# Substitutions at a nanobody interface with a DUF1828 protein

Target, a DUF1828 domain-containing protein from Lapidilactobacillus dextrinicus (possibly a single domain of it): MQTITKQTTIRWVKQRLKHGNFKQITLLTFKKDRQIIINDDDGLFSLDEQGYQQVSYTDLDQQAVIKLLKKLLVVEFPRSHTIYVQVIEK

Starting nanobody (VHH): QVQLVESGGGLVQVGGSLRLSCVVSGSISSDRDQGWYRQAPGKRREMVADIFNLIYRAYAGSVKGRFTISRDNAKKTSYLQMNNVKPEDTGVYYCRLRASGDYWGQGTQVTVSS

Predicted complex (target, then binder):
């Protein structure tokens, strides 16, 4: 399972959104007890927040995914330094 | 003066469907956020579904795939379509509008029976 730093996560996700080569990206805490799942359904994105909050966000464009992710990294990954990443490719 | 009026609550069988409506009266801007919240006995009021004016939709995980929020801007109305309801969906459902102010309806009771 690949890891990235919390500090680089937004840039890393931006690159994946730009290339569009994924069906799903999962970002997990080190303990894997909280996660954020980003889905690409033919250019229309959704985000599932599964941690301290249980919320699904739909009908997102790329800018909305990034804006939400910036907020949710604070909410769900407040003390994380390292984030596990899983990618399911198209 | 902005007022919100809910309708469509009532008794529904487990597995059944119900559609809630929230009509907004008064002048409101087109860039408003509208949502539905619920409160079960002994629990905090929780977000069920929310629409942002930029077409984003958020759902509580417990209702994902069962409930759908929609909006008809011409009628100034938001809807919560509740499908495959469960006993834990029982509670008072409130619509909420955020624009220049933060407005709540008075709530409509939904009771899921077996």
């Amino acid at each position: 399972m690949q890891t990235i730093t919390k500090q680089t996560t937004i840039r890393w996700v931006k690159q994946r959104l730009k290339h569009g080569n994924f069906k799903q990206i999962t970002l997990l805490t080190f303990k894997k007890d909280r996660q954020i799942i980003i889905n690409d359904d033919d250019g229309l994105f959704s985000l599932d927040e599964q941690g301290y909050q249980q919320v699904s966000y739909t009908d997102l464009d790329q800018q909305a995914v990034i804006k939400l992710l910036k907020k949710l990294l604070v909410v769900e990954f407040p003390r994380s330094h390292t984030i596990y990443v899983q990618v399911i490719e198209k | 003066q902005v007022q919100l009026v809910e309708s469509g609550g009532g008794l529904v069988q487990v597995g059944g469907s119900l559609r809630l409506s929230c009509v907004v009266s008064g002048s409101i801007s087109s860039d408003r956020d509208q949502g539905w919240y619920r409160q079960a006995p002994g629990k905090r009021r929780e977000m069920v579904a929310d629409i942002f004016n930029l077409i984003y939709r958020a759902y509580a995980g417990s209702v994902k795939g069962r409930f759908t929020i929609s909006r008809d801007n011409a009628k100034k109305t938001s809807y919560l379509q509740m499908n495959n309801v469960k006993p834990e969906d029982t509670g008072v459902y409130y619509c909420r509008l955020r624009a220049s102010g933060d407005y709540w309806g008075q709530g409509t009771q939904v009771t899921v029976s077996s």

Residues are numbered sequentially along each chain, not by an antibody scheme. All structures and effects on binding were computed, so they are plausible estimates rather than measurements.

The site comprised target strand residues D48 and Q54 to T58, a loop carrying D59 and L60, and an adjoining helix. Binder R57, Y59 and G61 formed backbone hydrogen bonds with target T58, S56 and Q54, respectively, as paired strands do. In binder CDR2, Y56 lay against target L60 and A64, and A58 against target Y57. In the binder framework, M47 met target V55, while K64 contacted target S56 and formed a salt bridge with target D48.

Each mutant was made from the incumbent, the best design up to that point, and compared with it. Substitutions were carried forward only when a mutant became the incumbent.

## The paired strand and target loop

Once Y56→H and R57→H were introduced together, the predicted interaction weakened. The tyrosine had covered target L60 and A64, and the arginine had bonded to the backbone of target T58 and paired with the charge of D59. The mutant could not be placed reliably, and this comparison did not separate the two substitutions.

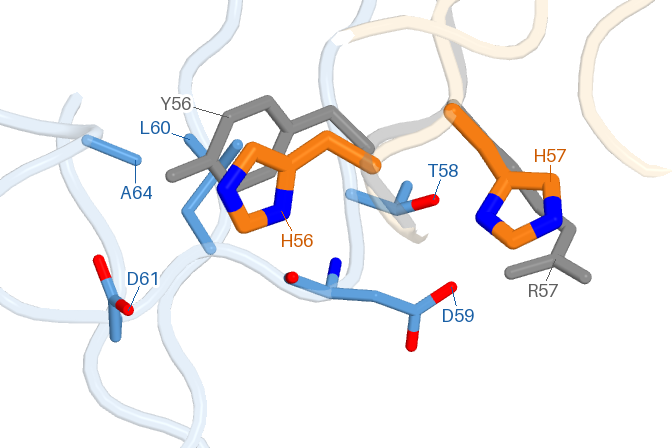
Y56→H and R57→H near target T58, D59, L60, D61 and A64, with old side chains in gray, new ones in orange and target residues in blue. Each close-up shows one of several predicted models, with close polar atoms joined by dashes; some don't hold up in repeat predictions, and the text doesn't count them.

Y59→S seemed to hurt modelled binding and left the binder's position uncertain. Binder Y59 had bonded to target S56 through its backbone, which serine could also do, so that contact did not explain the loss. A larger side chain may help support the strand.

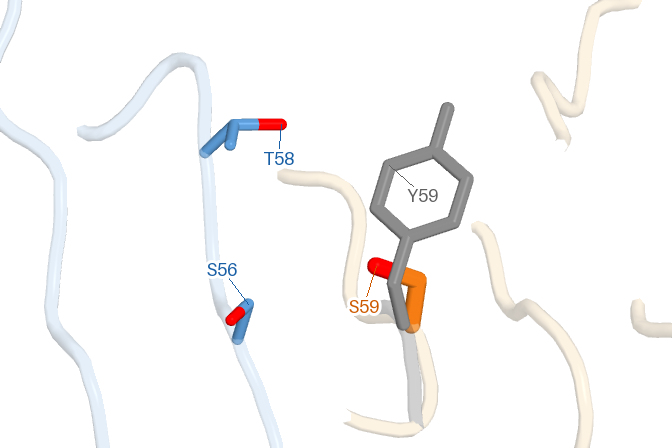
Y59→S beside target S56 and T58.

Predicted affinity following Y56→H alone decreased relative to the incumbent, and no dependable arrangement emerged. Changing binder position 56 was thus harmful even with R57 intact. Histidine is smaller and more polar than tyrosine and probably covered the nonpolar target L60 and A64 less well.

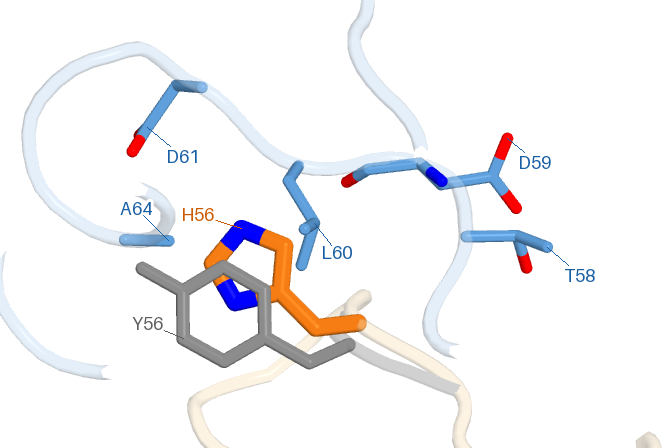
Y56→H with target T58, D59, L60, D61 and A64.

## CDR2 and the target helix

For N53→Y, computed affinity improved, and the mutant became the incumbent. The asparagine had made no consistent target contact, whereas the tyrosine rested against target K67 in the helix. An aromatic ring can lie along the hydrocarbon portion of a lysine, which may account for the gain. The improvement came despite loss of the salt bridge between binder R57 and target D59.

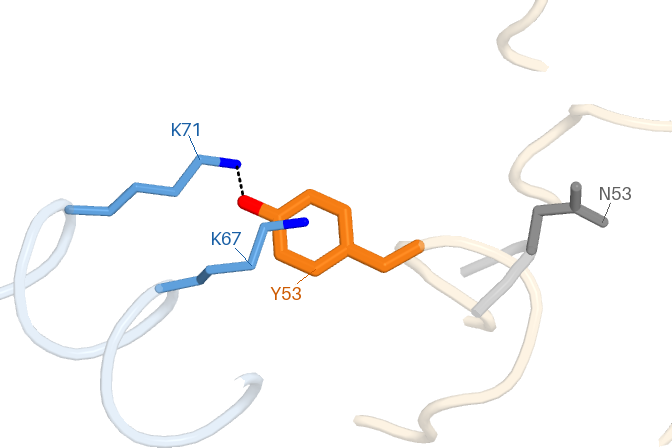
N53→Y near target K67 and K71, with the previous binder superimposed on the new pose.

With Y56→M in place, the modelled interaction weakened greatly. In this incumbent, binder Y56 contacted target L60, D61 and A64 and hydrogen-bonded to D61. The methionine mutant had no well-defined placement, suggesting that a flexible hydrophobic chain could not stand in for the flat, hydroxyl-bearing ring.

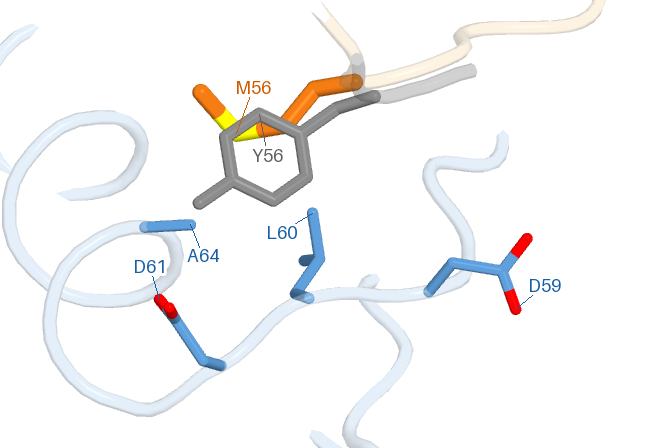
Y56→M beside target D59, L60, D61 and A64.

F52→Y appeared to damage predicted binding severely. Binder F52 had nestled against target Y57 and L68, between strand and helix, and the mutant's contacts could not be established. Tyrosine adds only a hydroxyl, which may have been crowded or left without a polar partner in this largely hydrophobic spot.

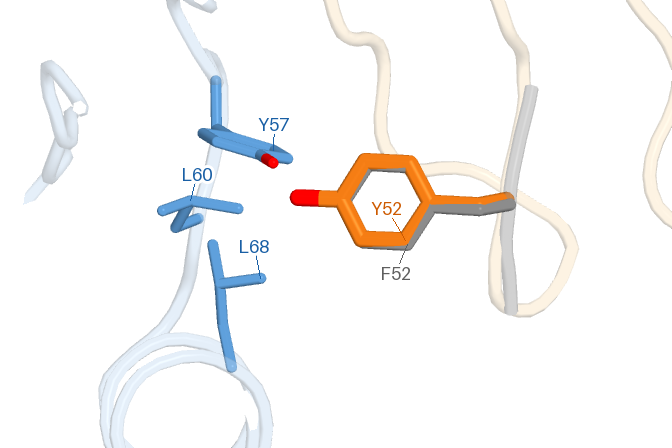
F52→Y among target Y57, L60 and L68.

Following Y56→N, expected affinity fell far below that of the incumbent, and the complex was poorly defined. Asparagine can form hydrogen bonds, as the tyrosine had with target D61, but its short polar side chain presumably offered little surface to target L60 and A64.

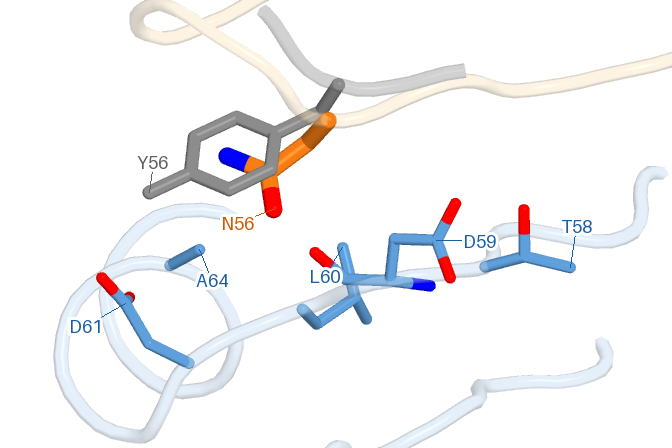
Y56→N near target T58, D59, L60, D61 and A64.

Computed affinity for Y56→R was badly compromised. Although target D59 and D61 offered negative charges nearby, no convincing binding mode appeared. Any charge attraction seemingly failed to replace the tyrosine's fit against target L60 and A64.

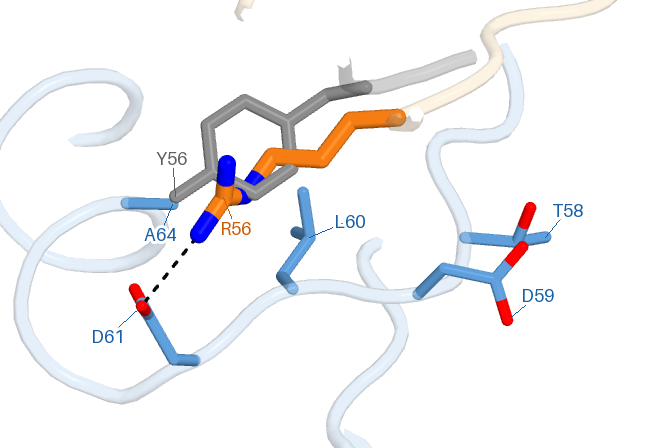
Y56→R alongside target T58, D59, L60, D61 and A64.

Once Y56→F was introduced, the predicted interaction weakened sharply, and the binder could not be positioned with confidence. Phenylalanine keeps the ring and lacks only the hydroxyl, which implicated that group. Loss of the hydrogen bond to target D61 was one possible cause, although the starting design had not shown that bond.

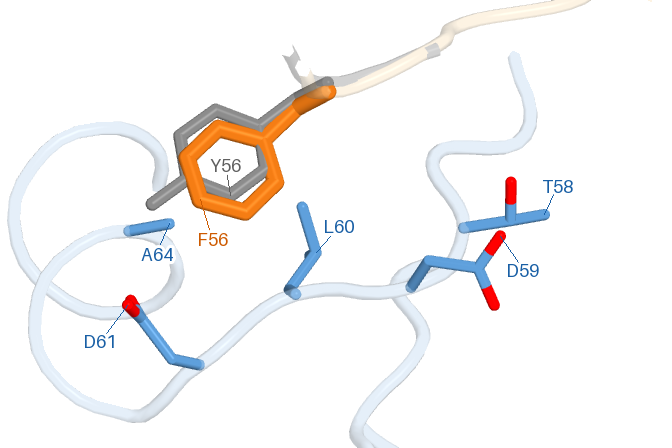
Y56→F with target T58, D59, L60, D61 and A64.

## CDR2 around target D59 and K67

I55→D seemed to help modelled binding and joined Y53 in a new incumbent. The isoleucine had no persistent target contact, and the aspartate only grazed target D59, a like charge, so direct contact did not explain the gain. Elsewhere, binder Y56 gained contact with target Y57, and binder R57 regained its salt bridge with target D59. Binder F52 lost contact with target Y57 and L68, as did binder Y53 with target K67. Aspartate suits tight turns better than branched isoleucine and may have let CDR2 settle differently.

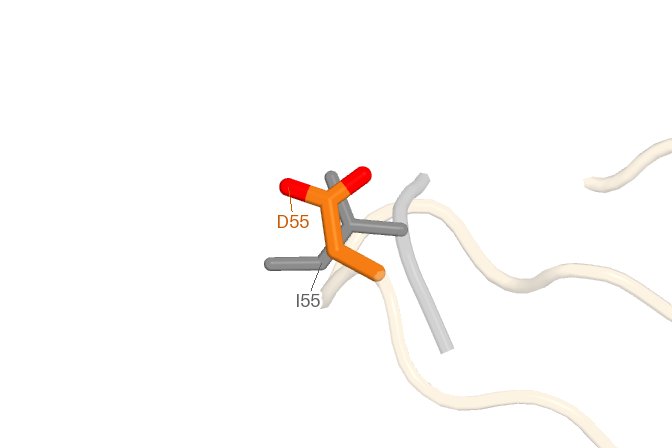
I55→D, with no target residue near enough to be drawn.

Predicted affinity after R57→H decreased against the incumbent. Histidine kept the backbone bond to target T58 but exchanged the salt bridge with target D59 for a hydrogen bond. A shorter, mostly neutral side chain apparently suited this position less well, although the earlier gain with N53→Y argued against blaming the missing bridge alone.

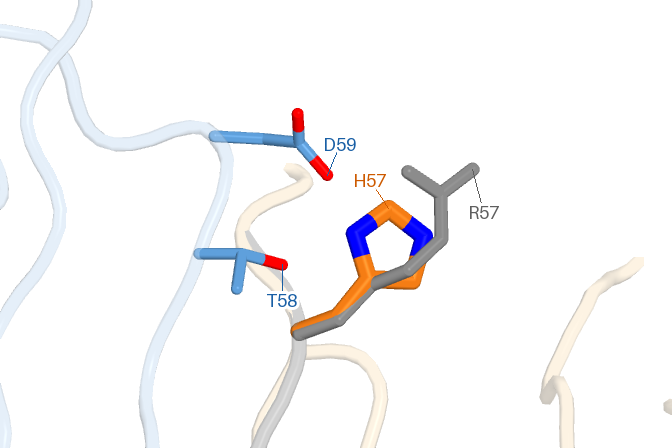
R57→H opposite target T58 and D59.

For L54→F, computed affinity was severely compromised. Binder L54 had only brushed target K67, and the mutant gave no trustworthy complex. So slight a contact did not explain the large loss; the rigid, bulkier ring may have crowded the helix or disturbed CDR2.

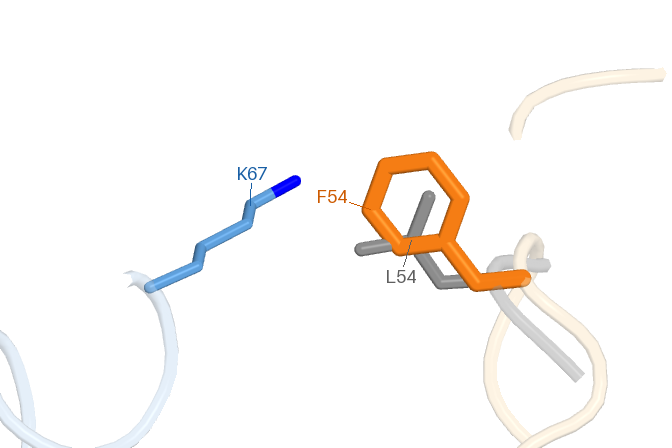
L54→F near target K67.

When Y56→S was introduced, the modelled interaction became much weaker. Binder Y56 now lay against target Y57, L60 and A64, spanning strand, loop and helix. Serine left the placement unresolved, suggesting that a hydroxyl was of little use without the reach and surface of the ring.

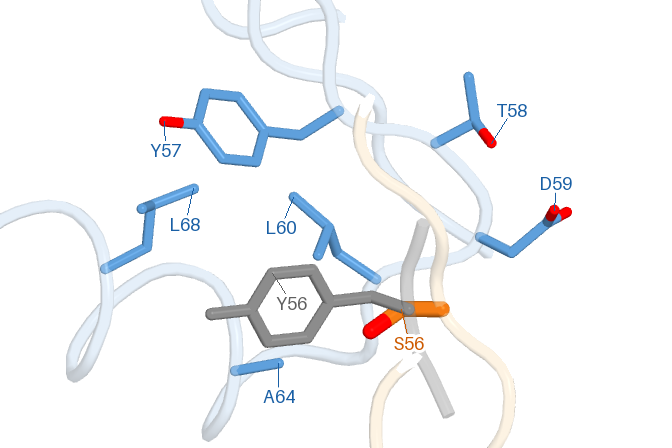
Y56→S with target Y57, T58, D59, L60, A64 and L68.

## The backbone pairing and neighboring side chains

R57→G appeared very harmful to predicted binding, and no reliable geometry was obtained. The arginine had supplied a backbone bond to target T58 and a salt bridge with target D59. Glycine removes the side chain and makes the backbone more flexible, which probably undermined the strand pairing.

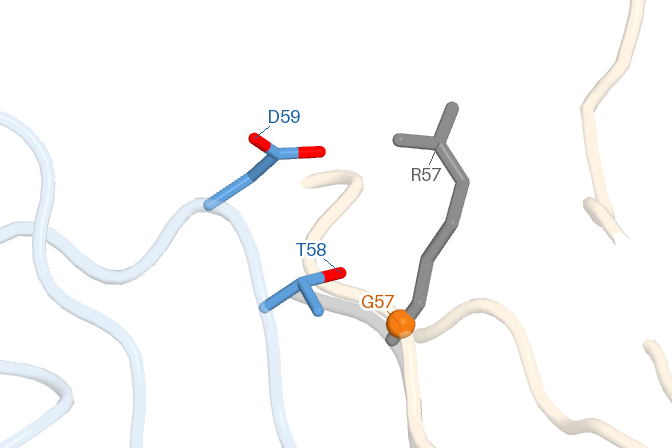
R57→G beside target T58 and D59.

Following R57→K and Y59→H together, expected affinity increased, and both passed into the new incumbent. Binder K57 retained the backbone bond to target T58 and the salt bridge with D59, while binder H59 retained the backbone bond to target S56. These unchanged contacts did not explain the gain, and neither substitution could be credited alone.

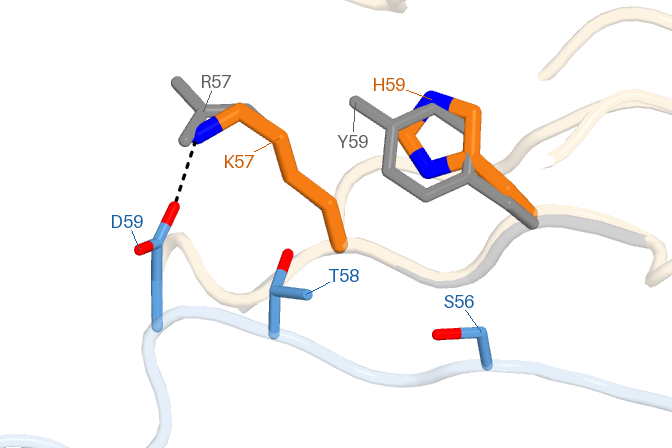
R57→K and Y59→H across from target S56, T58 and D59.

Computed affinity for D55→G improved, making this mutant the incumbent. Glycine, like aspartate, made only marginal contact with target D59, and binder K57 lost its salt bridge to that residue. Both gains at binder position 55 were consistent with relief of loop strain, since aspartate and especially glycine tolerate backbone angles that isoleucine resists. Removing a negative charge near target D59 may also have helped.

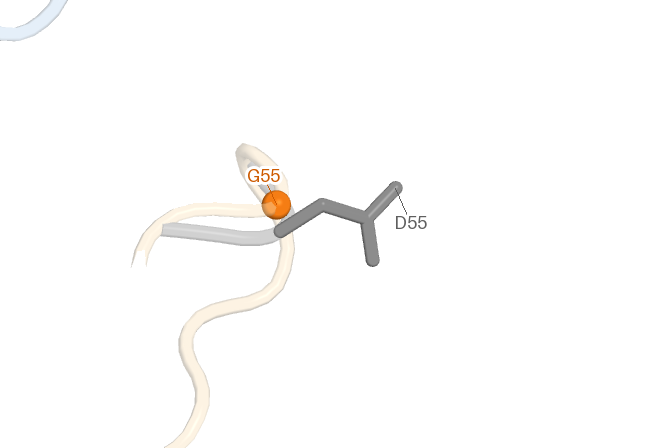
D55→G, with no target residue within drawing distance.

Once K57→R was introduced, the predicted interaction remained about the same, and the incumbent kept its lysine. Arginine preserved the backbone bond to target T58 and restored the salt bridge with target D59, which therefore seemed to add little. The equivalence hinted that H59 had driven the earlier paired gain, although binder position 55 had changed in between.

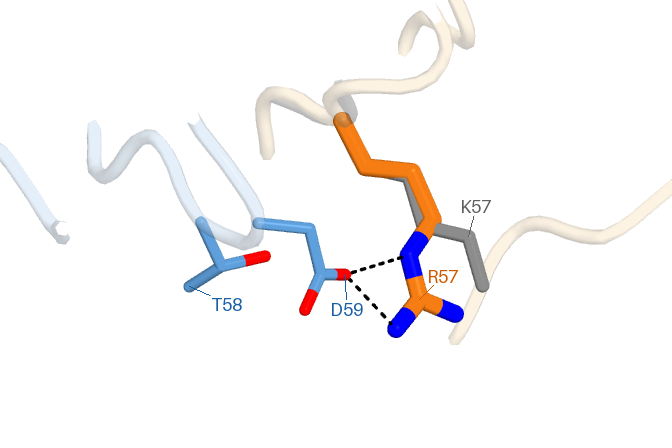
K57→R next to target T58 and D59.

## The patch formed by target Y57, L60 and A64

L54→H combined with Y56→H seemed to hurt modelled binding greatly. Binder position 54 lost its glancing contact with target K67, and binder H56 kept contact with target L60 but not Y57 or A64. The reduced coverage agreed with the earlier result for Y56→H, though the share due to L54→H was unknown.

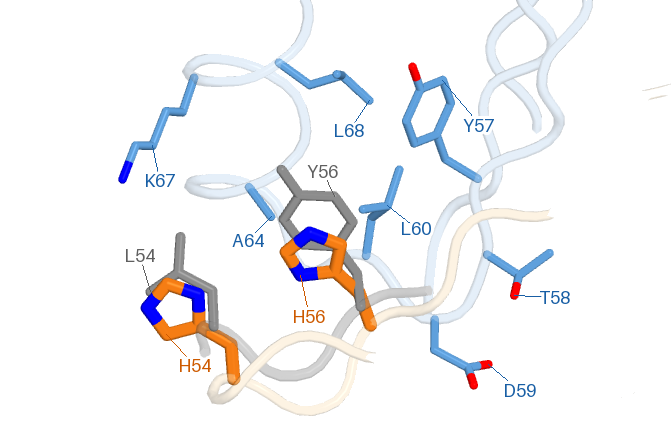
L54→H and Y56→H with target residues including Y57, L60, A64 and K67.

Predicted affinity following Y56→T dropped far below the incumbent's. The tyrosine's close fit against target Y57, L60 and A64 gave way to faint contacts with target T58, D59, L60 and A64. Threonine was probably too short to fill the space left by the ring.

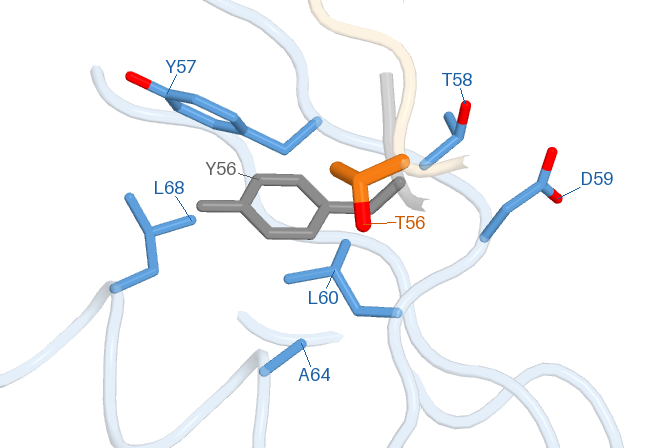
Y56→T among target Y57, T58, D59, L60, A64 and L68.

## The interface as a whole

The best design carried N53→Y, I55→G (by way of aspartate), R57→K and Y59→H. It was predicted to bind far better than the starting nanobody, and its interface was modelled with moderate confidence.

Final nanobody: QVQLVESGGGLVQVGGSLRLSCVVSGSISSDRDQGWYRQAPGKRREMVADIFYLGYKAHAGSVKGRFTISRDNAKKTSYLQMNNVKPEDTGVYYCRLRASGDYWGQGTQVTVSS

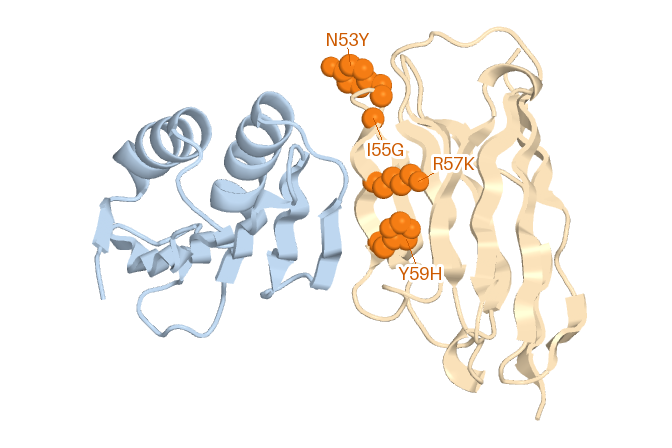
The final complex, with the target in pale blue, the binder in pale orange and side chains that differ from the start as orange spheres.

The predictions favored a binder that paired its backbone at positions 57, 59 and 61 with target T58, S56 and Q54, and set Y56 against target Y57, L60 and A64. Every replacement tried for binder Y56 was unfavorable, suggesting that both ring and hydroxyl mattered. The contacts of binder M47, A58, G61 and K64 were present in both the starting and final designs, but those positions were never varied.

Binder position 57 did best with a long, positively charged side chain, lysine or arginine, although a salt bridge with target D59 appeared dispensable. Position 59 accepted the rings of tyrosine and histidine. Position 55 favored glycine over aspartate and aspartate over isoleucine. Tyrosine was preferred to asparagine at 53, though its contact with target K67 did not persist. Besides replacing binder Y56, the predictions argued against histidine or glycine at 57, serine at 59, an added hydroxyl on F52 and phenylalanine at 54.